A binder for this site on a bacterial DUF3990 domain-containing protein had to meet several kinds of chemistry at once. The surface combines a cluster of lysines and arginines, a helix bearing exposed aliphatic side chains, and an acidic stretch interrupted by a phenylalanine.

The target sequence was: MTLYHGSNMAIDKIELACCKPHKDFGQGFYLTDIYEQAANMARRRVSIVGKGRAIVTSFGIEEQVLNDGTLNVLKFDKPTAAWAEFILLNRDIRQPDIHHSYDVVIGPVADDGVAFQLDRYLEGIITMNELVRQLTYRKLNKQYYFGTERSIACLQHFGVVQTP

The starting design, a 78-residue helical minibinder, was: MISLQELYRRFRRYRNAASERARELFERAKRELIEGAEERGLTHLARYIRSLTKESTDLDGLRPFFEDLVYDYEEEQR

Predicted structure:
């Protein structure tokens, strides 16, 4: 399968130590399986940063590697309580060394609307049950997290495309 | 001085709230976020936020890019 990364620069080499901490699934490299989502992310990053060009980097991975036990893979089909708890744990900046053992995590993206509901939950305004109910009606993009060198080794660099 | 993350969180809160009172609070939070970005030299971010409205559907997915930018800024201050 082909996975995509959108940025204001091309990705030549994946350096996990340079990835930002406290993201939805932890510190790691994040990809999408939809080209247009990566292209939109690339264009938005250029607009916000004001540097570089909108570039999509493509990677290949054999799907069987994600399903045959070669990698330790966690999958969330939808924004469940387990997904919400996982994201809240990984994003908690009071936890300096949160390292789950998954090589790959696949699941919904926490967009601005989801983050708003997560904030309300953390503030005690809504319960976990109310949070999950609010998230059930949202159509969320899928993200693929690669958090270990052995997971990165399964990715083949296919090239870059500059988008308009 | 209020952090960029807190300014963005307030902006997000009132952008996503549905009440008419939230419209007034959104414009205040937007102005404060723009000013916070400008004070830190983040002129492209300030210009981008200035172009947004409460009704803009393109705000979904802004969070990851804003968080990356704030993280980079804070690392440069260390």

All structures and effects on binding described here were computed, not measured in a laboratory. Each variant was made from, and compared with, the best design up to that point, called the current lead.

The first change, D58E, lengthened an acidic loop residue of the binder that only grazed the target's Arg44. This variant was predicted to bind better, and it became the current lead. The backbone of Glu58 hydrogen-bonded to Arg44, while the binder's Asp60 gained a backbone hydrogen bond to target Asp112 and its Phe65 reached target Ile48. The benefit may have come from a better-seated loop.

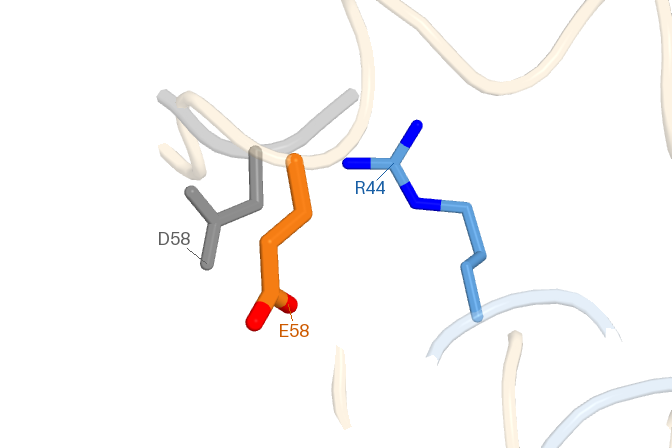
D58E beside target Arg44, with the old side chain in gray, the new one in orange and the target's residues in blue. Only one of the repeated predictions is pictured each time, with dashes for its possible hydrogen bonds; a bond that most other predictions lack is treated as absent in the text.

In helix 4, the binder's Leu69 lay in light contact with target Ile48. It was through L69V that the binder was next modified, and its predicted affinity rose sharply, so the change was kept. Val69 brushed both Ile48 and Val49, and binder Arg12 came to rest on target Phe116. The shorter side chain may have fitted more easily, although such light contacts hardly explain so large a gain.

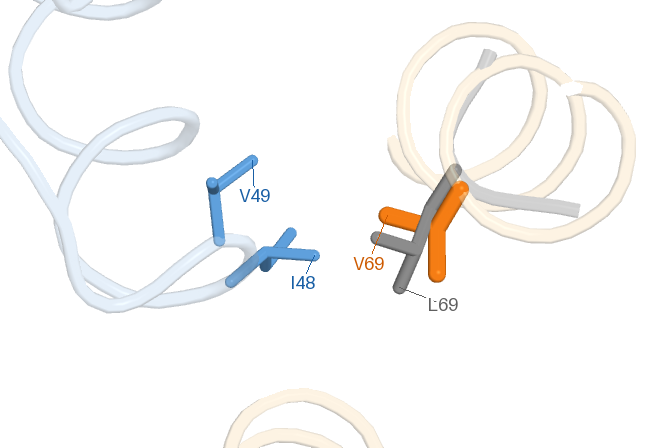
L69V with target Ile48 and Val49.

L45I altered a helix 3 leucine that lay against target Ile48 and shared a backbone hydrogen bond with it. The computed verdict was that the change was inconsequential, and the lead stood. Ile45 preserved both interactions, suggesting that either aliphatic isomer could serve.

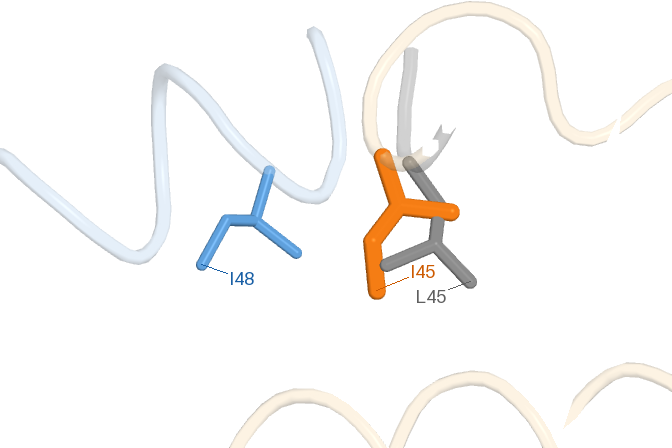
L45I with target Ile48.

E67R reversed the charge of a helix 4 residue that formed a salt bridge with target Arg91. Given this change, the variant was expected to fall far short of the current lead. Arg67 touched target His22 and hydrogen-bonded to its backbone, while binder Arg63 lost its contacts with target Ala110 and Ala115. A positive charge was probably unwelcome so near the target's Lys23 and Arg91.

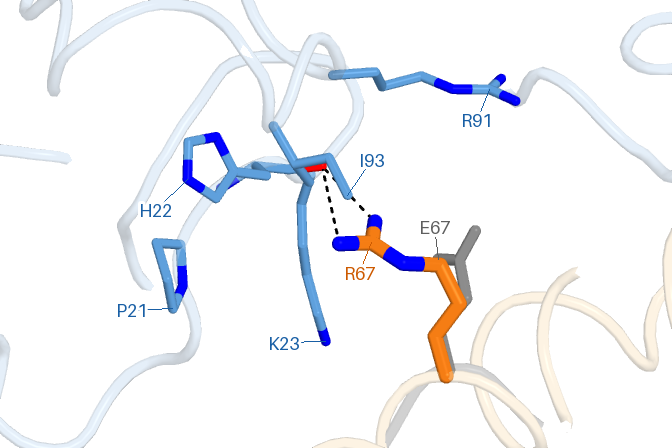
E67R among target Pro21, His22, Lys23, Arg91 and Ile93.

L45H put a polar ring in place of the binder leucine resting on target Ile48. In comparison to the current lead, this variant showed a large loss of predicted affinity. His45 scarcely reached Ile48, and the backbone hydrogen bond disappeared. Histidine apparently could not sit against this nonpolar patch as leucine and isoleucine did.

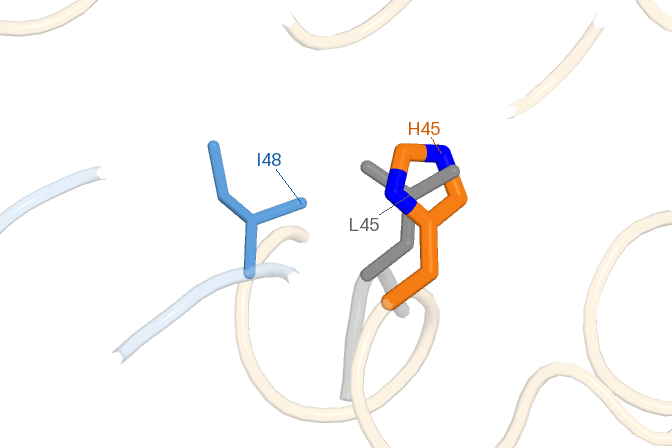
L45H with target Ile48.

The binder was next altered by L62A, which shortened a helix 4 leucine in marginal contact with target Arg44 and Ile48. Its modelled grip was thereby greatly loosened. Ala62 made no lasting contact with the target, and binder Phe65 parted from target Arg45, although Val69 settled onto Ile48. The leucine may have mattered mainly by supporting the binder's own packing.

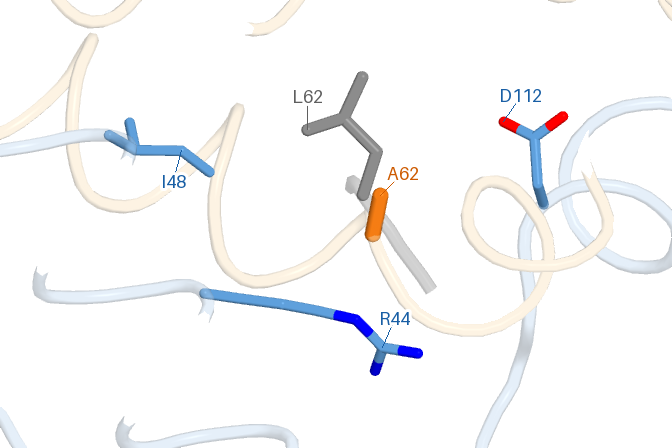
L62A with target Arg44, Ile48 and Asp112.

R63V and D68N were introduced together in helix 4. Binder Arg63 had formed a salt bridge with target Asp24, hydrogen-bonded to the Ala110 backbone and lain against Arg91 and Ala115; binder Asp68 had paired with target Lys23 and Arg45 and touched Lys20. This variant was predicted to bind much worse. Val63 touched only target Asp112, while Asn68 kept the Lys20 contact and hydrogen-bonded to Lys23. The lost salt bridges were a likely cause, but the cost could not be divided between the changes.

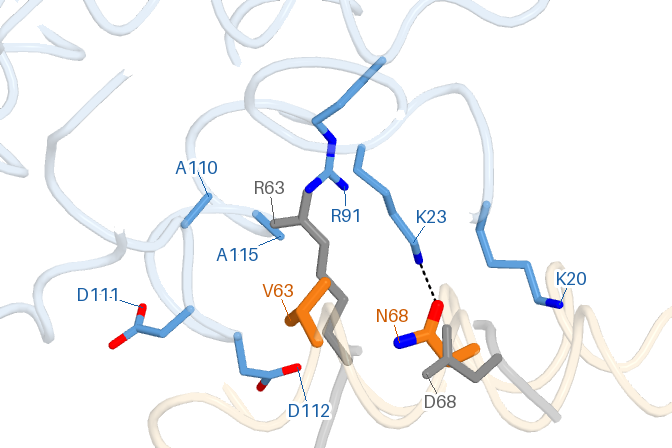
R63V and D68N with target Lys20, Lys23, Arg91, Ala110, Asp112 and Ala115.

In helix 1, the binder's Tyr8 hydrogen-bonded to target Asp112. It was through Y8K that this position was modified, and predicted affinity fell steeply. Despite its complementary charge, Lys8 found no stable partner, and binder Glu58 lost its backbone bond to target Arg44. The rigid tyrosine probably placed a donor where a flexible lysine would not stay.

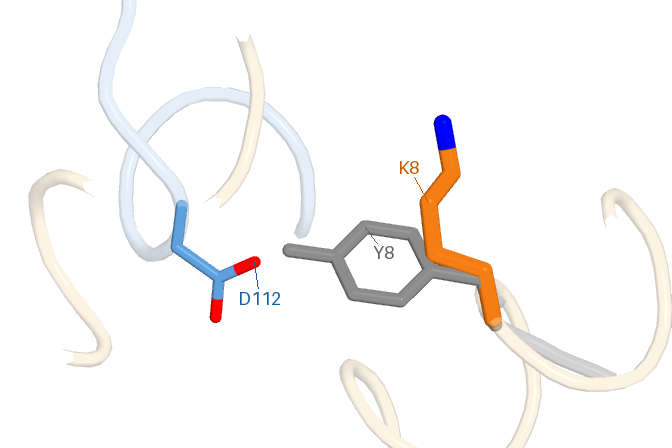
Y8K with target Asp112.

Y48Q replaced a helix 3 tyrosine that hydrogen-bonded to target Arg44 and lay across Ser47 and Ile48. The computed verdict was strongly detrimental. Gln48 retained only the Ile48 contact, and binder His44 also came against that residue. The loss of the broad aromatic surface seemed the likeliest explanation.

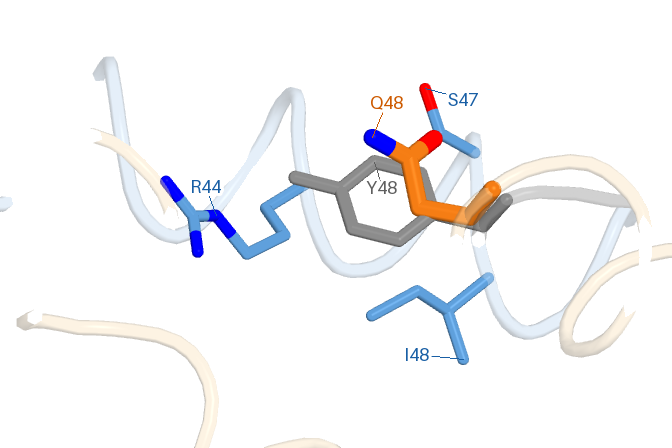
Y48Q with target Arg44, Ser47 and Ile48.

R13F put an aromatic ring in place of a helix 1 arginine paired with target Glu123. Given this change, the variant was expected to roughly equal the current lead, which was retained. Phe13 rested on target Phe116, while binder Arg12 lost its contact with that ring. The new nonpolar contact may have offset the missing salt bridge.

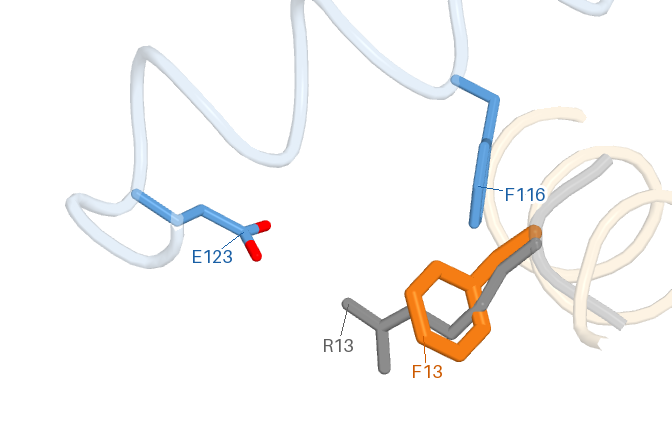
R13F with target Phe116 and Glu123.

H44Q and Y71W came together, the first at a helix 3 histidine touching target Val49 and Gly50, the second at a helix 4 tyrosine touching target Lys20 and Pro21. Relative to the current lead, the variant showed a large loss of modelled affinity. Both new side chains kept the same partners, though binder Glu58 lost its backbone bond to target Arg44. The contacts did not account for the size of the loss or identify the change responsible.

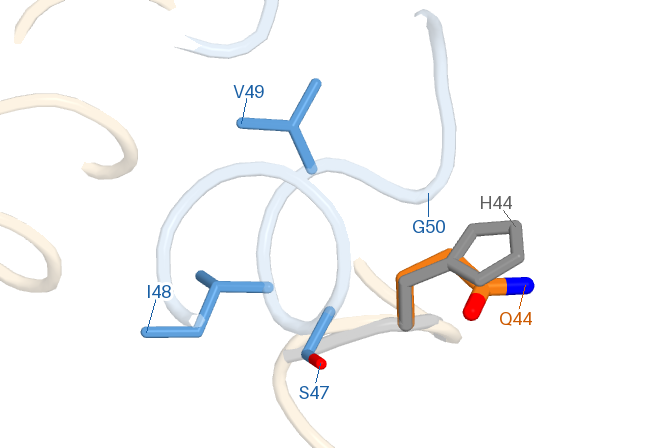
H44Q with target Ser47, Ile48, Val49 and Gly50.

The binder was then altered by Y48R, at the tyrosine that engaged target Arg44, Ser47 and Ile48. Its predicted hold was thereby much weakened. Arg48 touched only Ile48, and the binder's Tyr8 and Glu58 lost their hydrogen bonds to target Asp112 and Arg44, respectively. Like glutamine, arginine lacks an aromatic ring, and repulsion from Arg44 may have added to the cost.

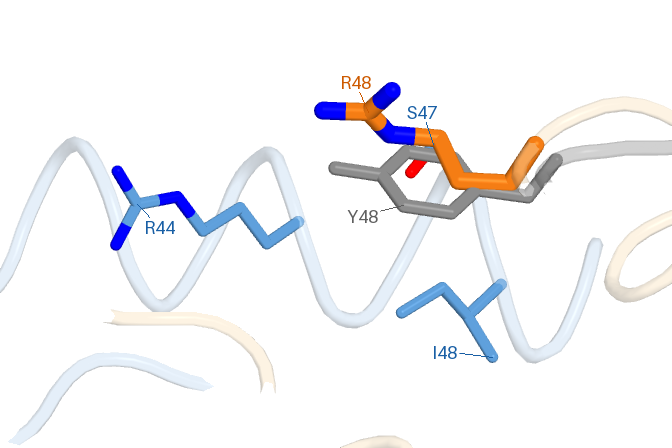
Y48R with target Arg44, Ser47 and Ile48.

L59P and F65A were made as a pair. The binder's loop residue Leu59 had only grazed target Asp112, whereas its Phe65, in helix 4, had lain against target Met41, Arg44, Arg45 and Ile48. This variant was predicted to bind better, and both changes were carried forward. Pro59 rested on Arg44, and Ala65 still touched Arg44 and Ile48. Binder Arg12 gained a salt bridge to target Asp112 and binder Ala17 met target Phe116, while the loop's earlier backbone bonds through Glu58 and Asp60 were lost. A stiffer loop, a smaller side chain or both may have let the binder reseat itself.

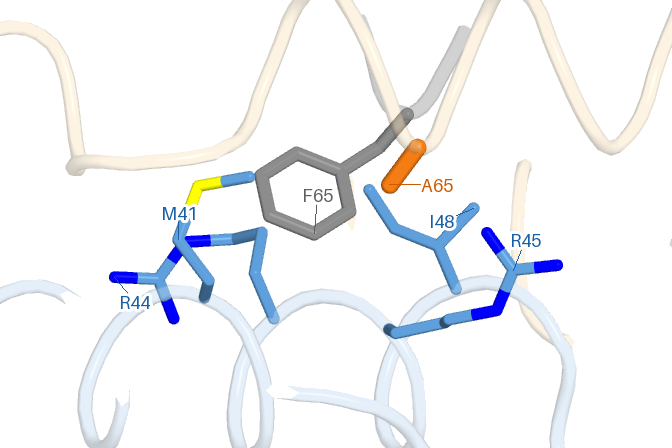
F65A with target Met41, Arg44, Arg45 and Ile48.

In helix 4 of the new lead, Pro64 touched target Met41 and Asp72 paired with target Lys20. It was through P64S and D72E that the binder was modified, and its predicted affinity held about steady, so neither was kept. Ser64 hydrogen-bonded to target Lys23 and Glu72 paired with target Arg45, while binder Tyr48 lost its hydrogen bond to target Arg44. The variant appeared to trade one set of contacts for another of similar worth.

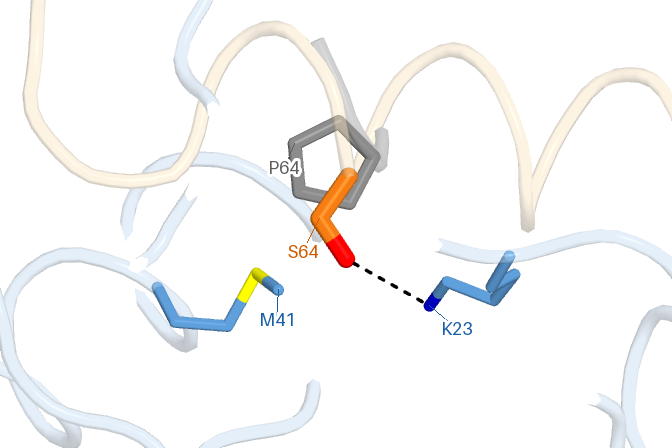
P64S with target Lys23 and Met41.

Y48F removed the hydroxyl from the binder tyrosine that hydrogen-bonded to target Arg44 and lay against Arg44, Ser47 and Ile48. The computed verdict was neutral, and the lead was unchanged. Phe48 kept all of that packing without the hydrogen bond. Together with the glutamine and arginine variants, this pointed to the ring as the important feature.

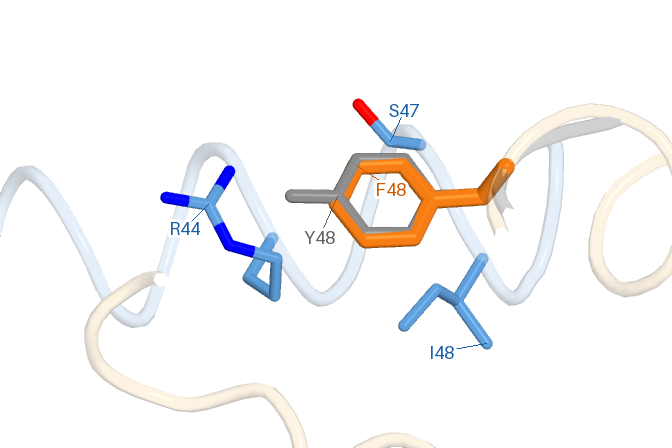
Y48F with target Arg44, Ser47 and Ile48.

A65V enlarged the binder alanine that touched target Arg44 and Ile48. Given this change, the variant was expected to bind about as well as the current lead, and it was not adopted. Val65 additionally reached target Met41 and Arg45, but binder Glu58 lost its packing on target Asp111 and its hydrogen bond to the Asp112 backbone. Gains along the helix may have been cancelled in the loop.

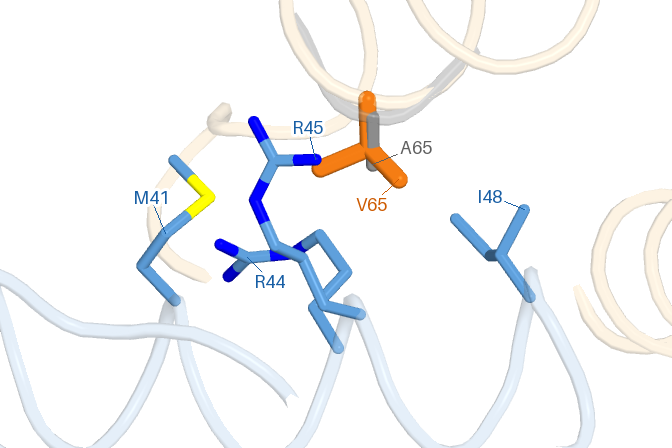
A65V with target Met41, Arg44, Arg45 and Ile48.

P64F placed an aromatic ring at the binder proline resting on target Met41. In comparison to the current lead, this variant showed a loss of predicted affinity. Phe64 touched both Met41 and Val109, but target Asp112 lost its salt bridge with binder Arg12 and its contact with binder Arg63. Since serine had been tolerated here alongside D72E, bulk was a likelier cause than the absence of proline.

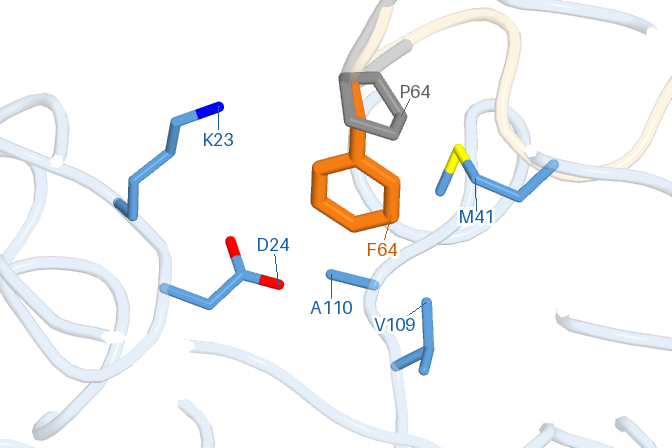
P64F with target Lys23, Asp24, Met41, Val109 and Ala110.

The binder was altered by E67W, at the glutamate that now paired with target Lys23 and Arg91. Its modelled grip remained much as it was, and the lead stood. Trp67 hydrogen-bonded to the backbone of target Pro21 and lay against His22, Lys23 and Ile93. This packing plausibly made up for the salt bridges, without the positive charge that arginine had brought to the same position.

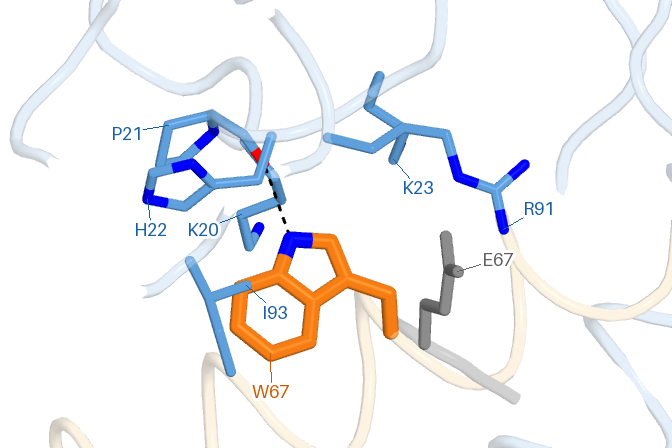
E67W among target Lys20, Pro21, His22, Lys23, Arg91 and Ile93.

The best design overall carried D58E, L59P, F65A and L69V. It was predicted to bind far better than the starting design, and its interface was modelled with confidence.

Its sequence was: MISLQELYRRFRRYRNAASERARELFERAKRELIEGAEERGLTHLARYIRSLTKESTEPDGLRPAFEDVVYDYEEEQR

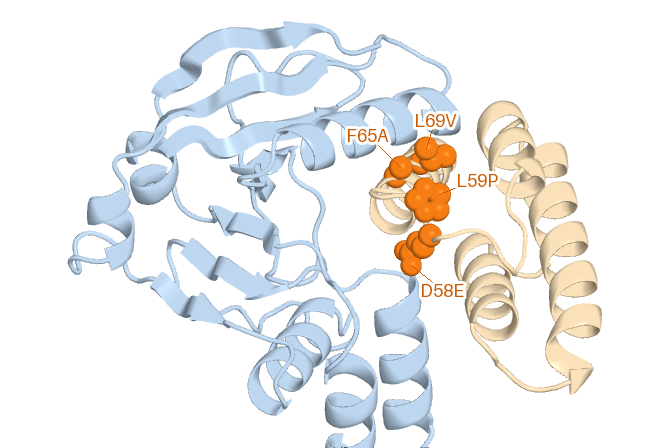
The whole final complex, with the target in pale blue, the binder in pale orange and the side chains that differ from the start as orange spheres.

Taken together, the predictions favored a close nonpolar fit around the target's Ile48 and Val49. On the binder, this meant leucine or isoleucine at position 45, an aromatic ring at 48 and valine at 69, with Leu62 retained as a probable support. Alanine or valine sufficed at 65 when accompanied by Pro59, and glutamate was preferred to aspartate at 58.

Around this patch, the predictions favored polar partners matched to the target's charges. The binder's Tyr8 and Arg12 engaged target Asp112, its Arg63 paired with target Asp24, and its Asp68 faced target Lys23 and Arg45, although Arg12 was never varied and positions 63 and 68 were changed only together. Binder positions 13 and 67 accepted either a complementary charge or an aromatic side chain. The changes to avoid were lysine at 8, histidine at 45, glutamine or arginine at 48, truncation at 62, a bulky ring at 64 and a positive charge at 67, along with the pairs R63V with D68N and H44Q with Y71W.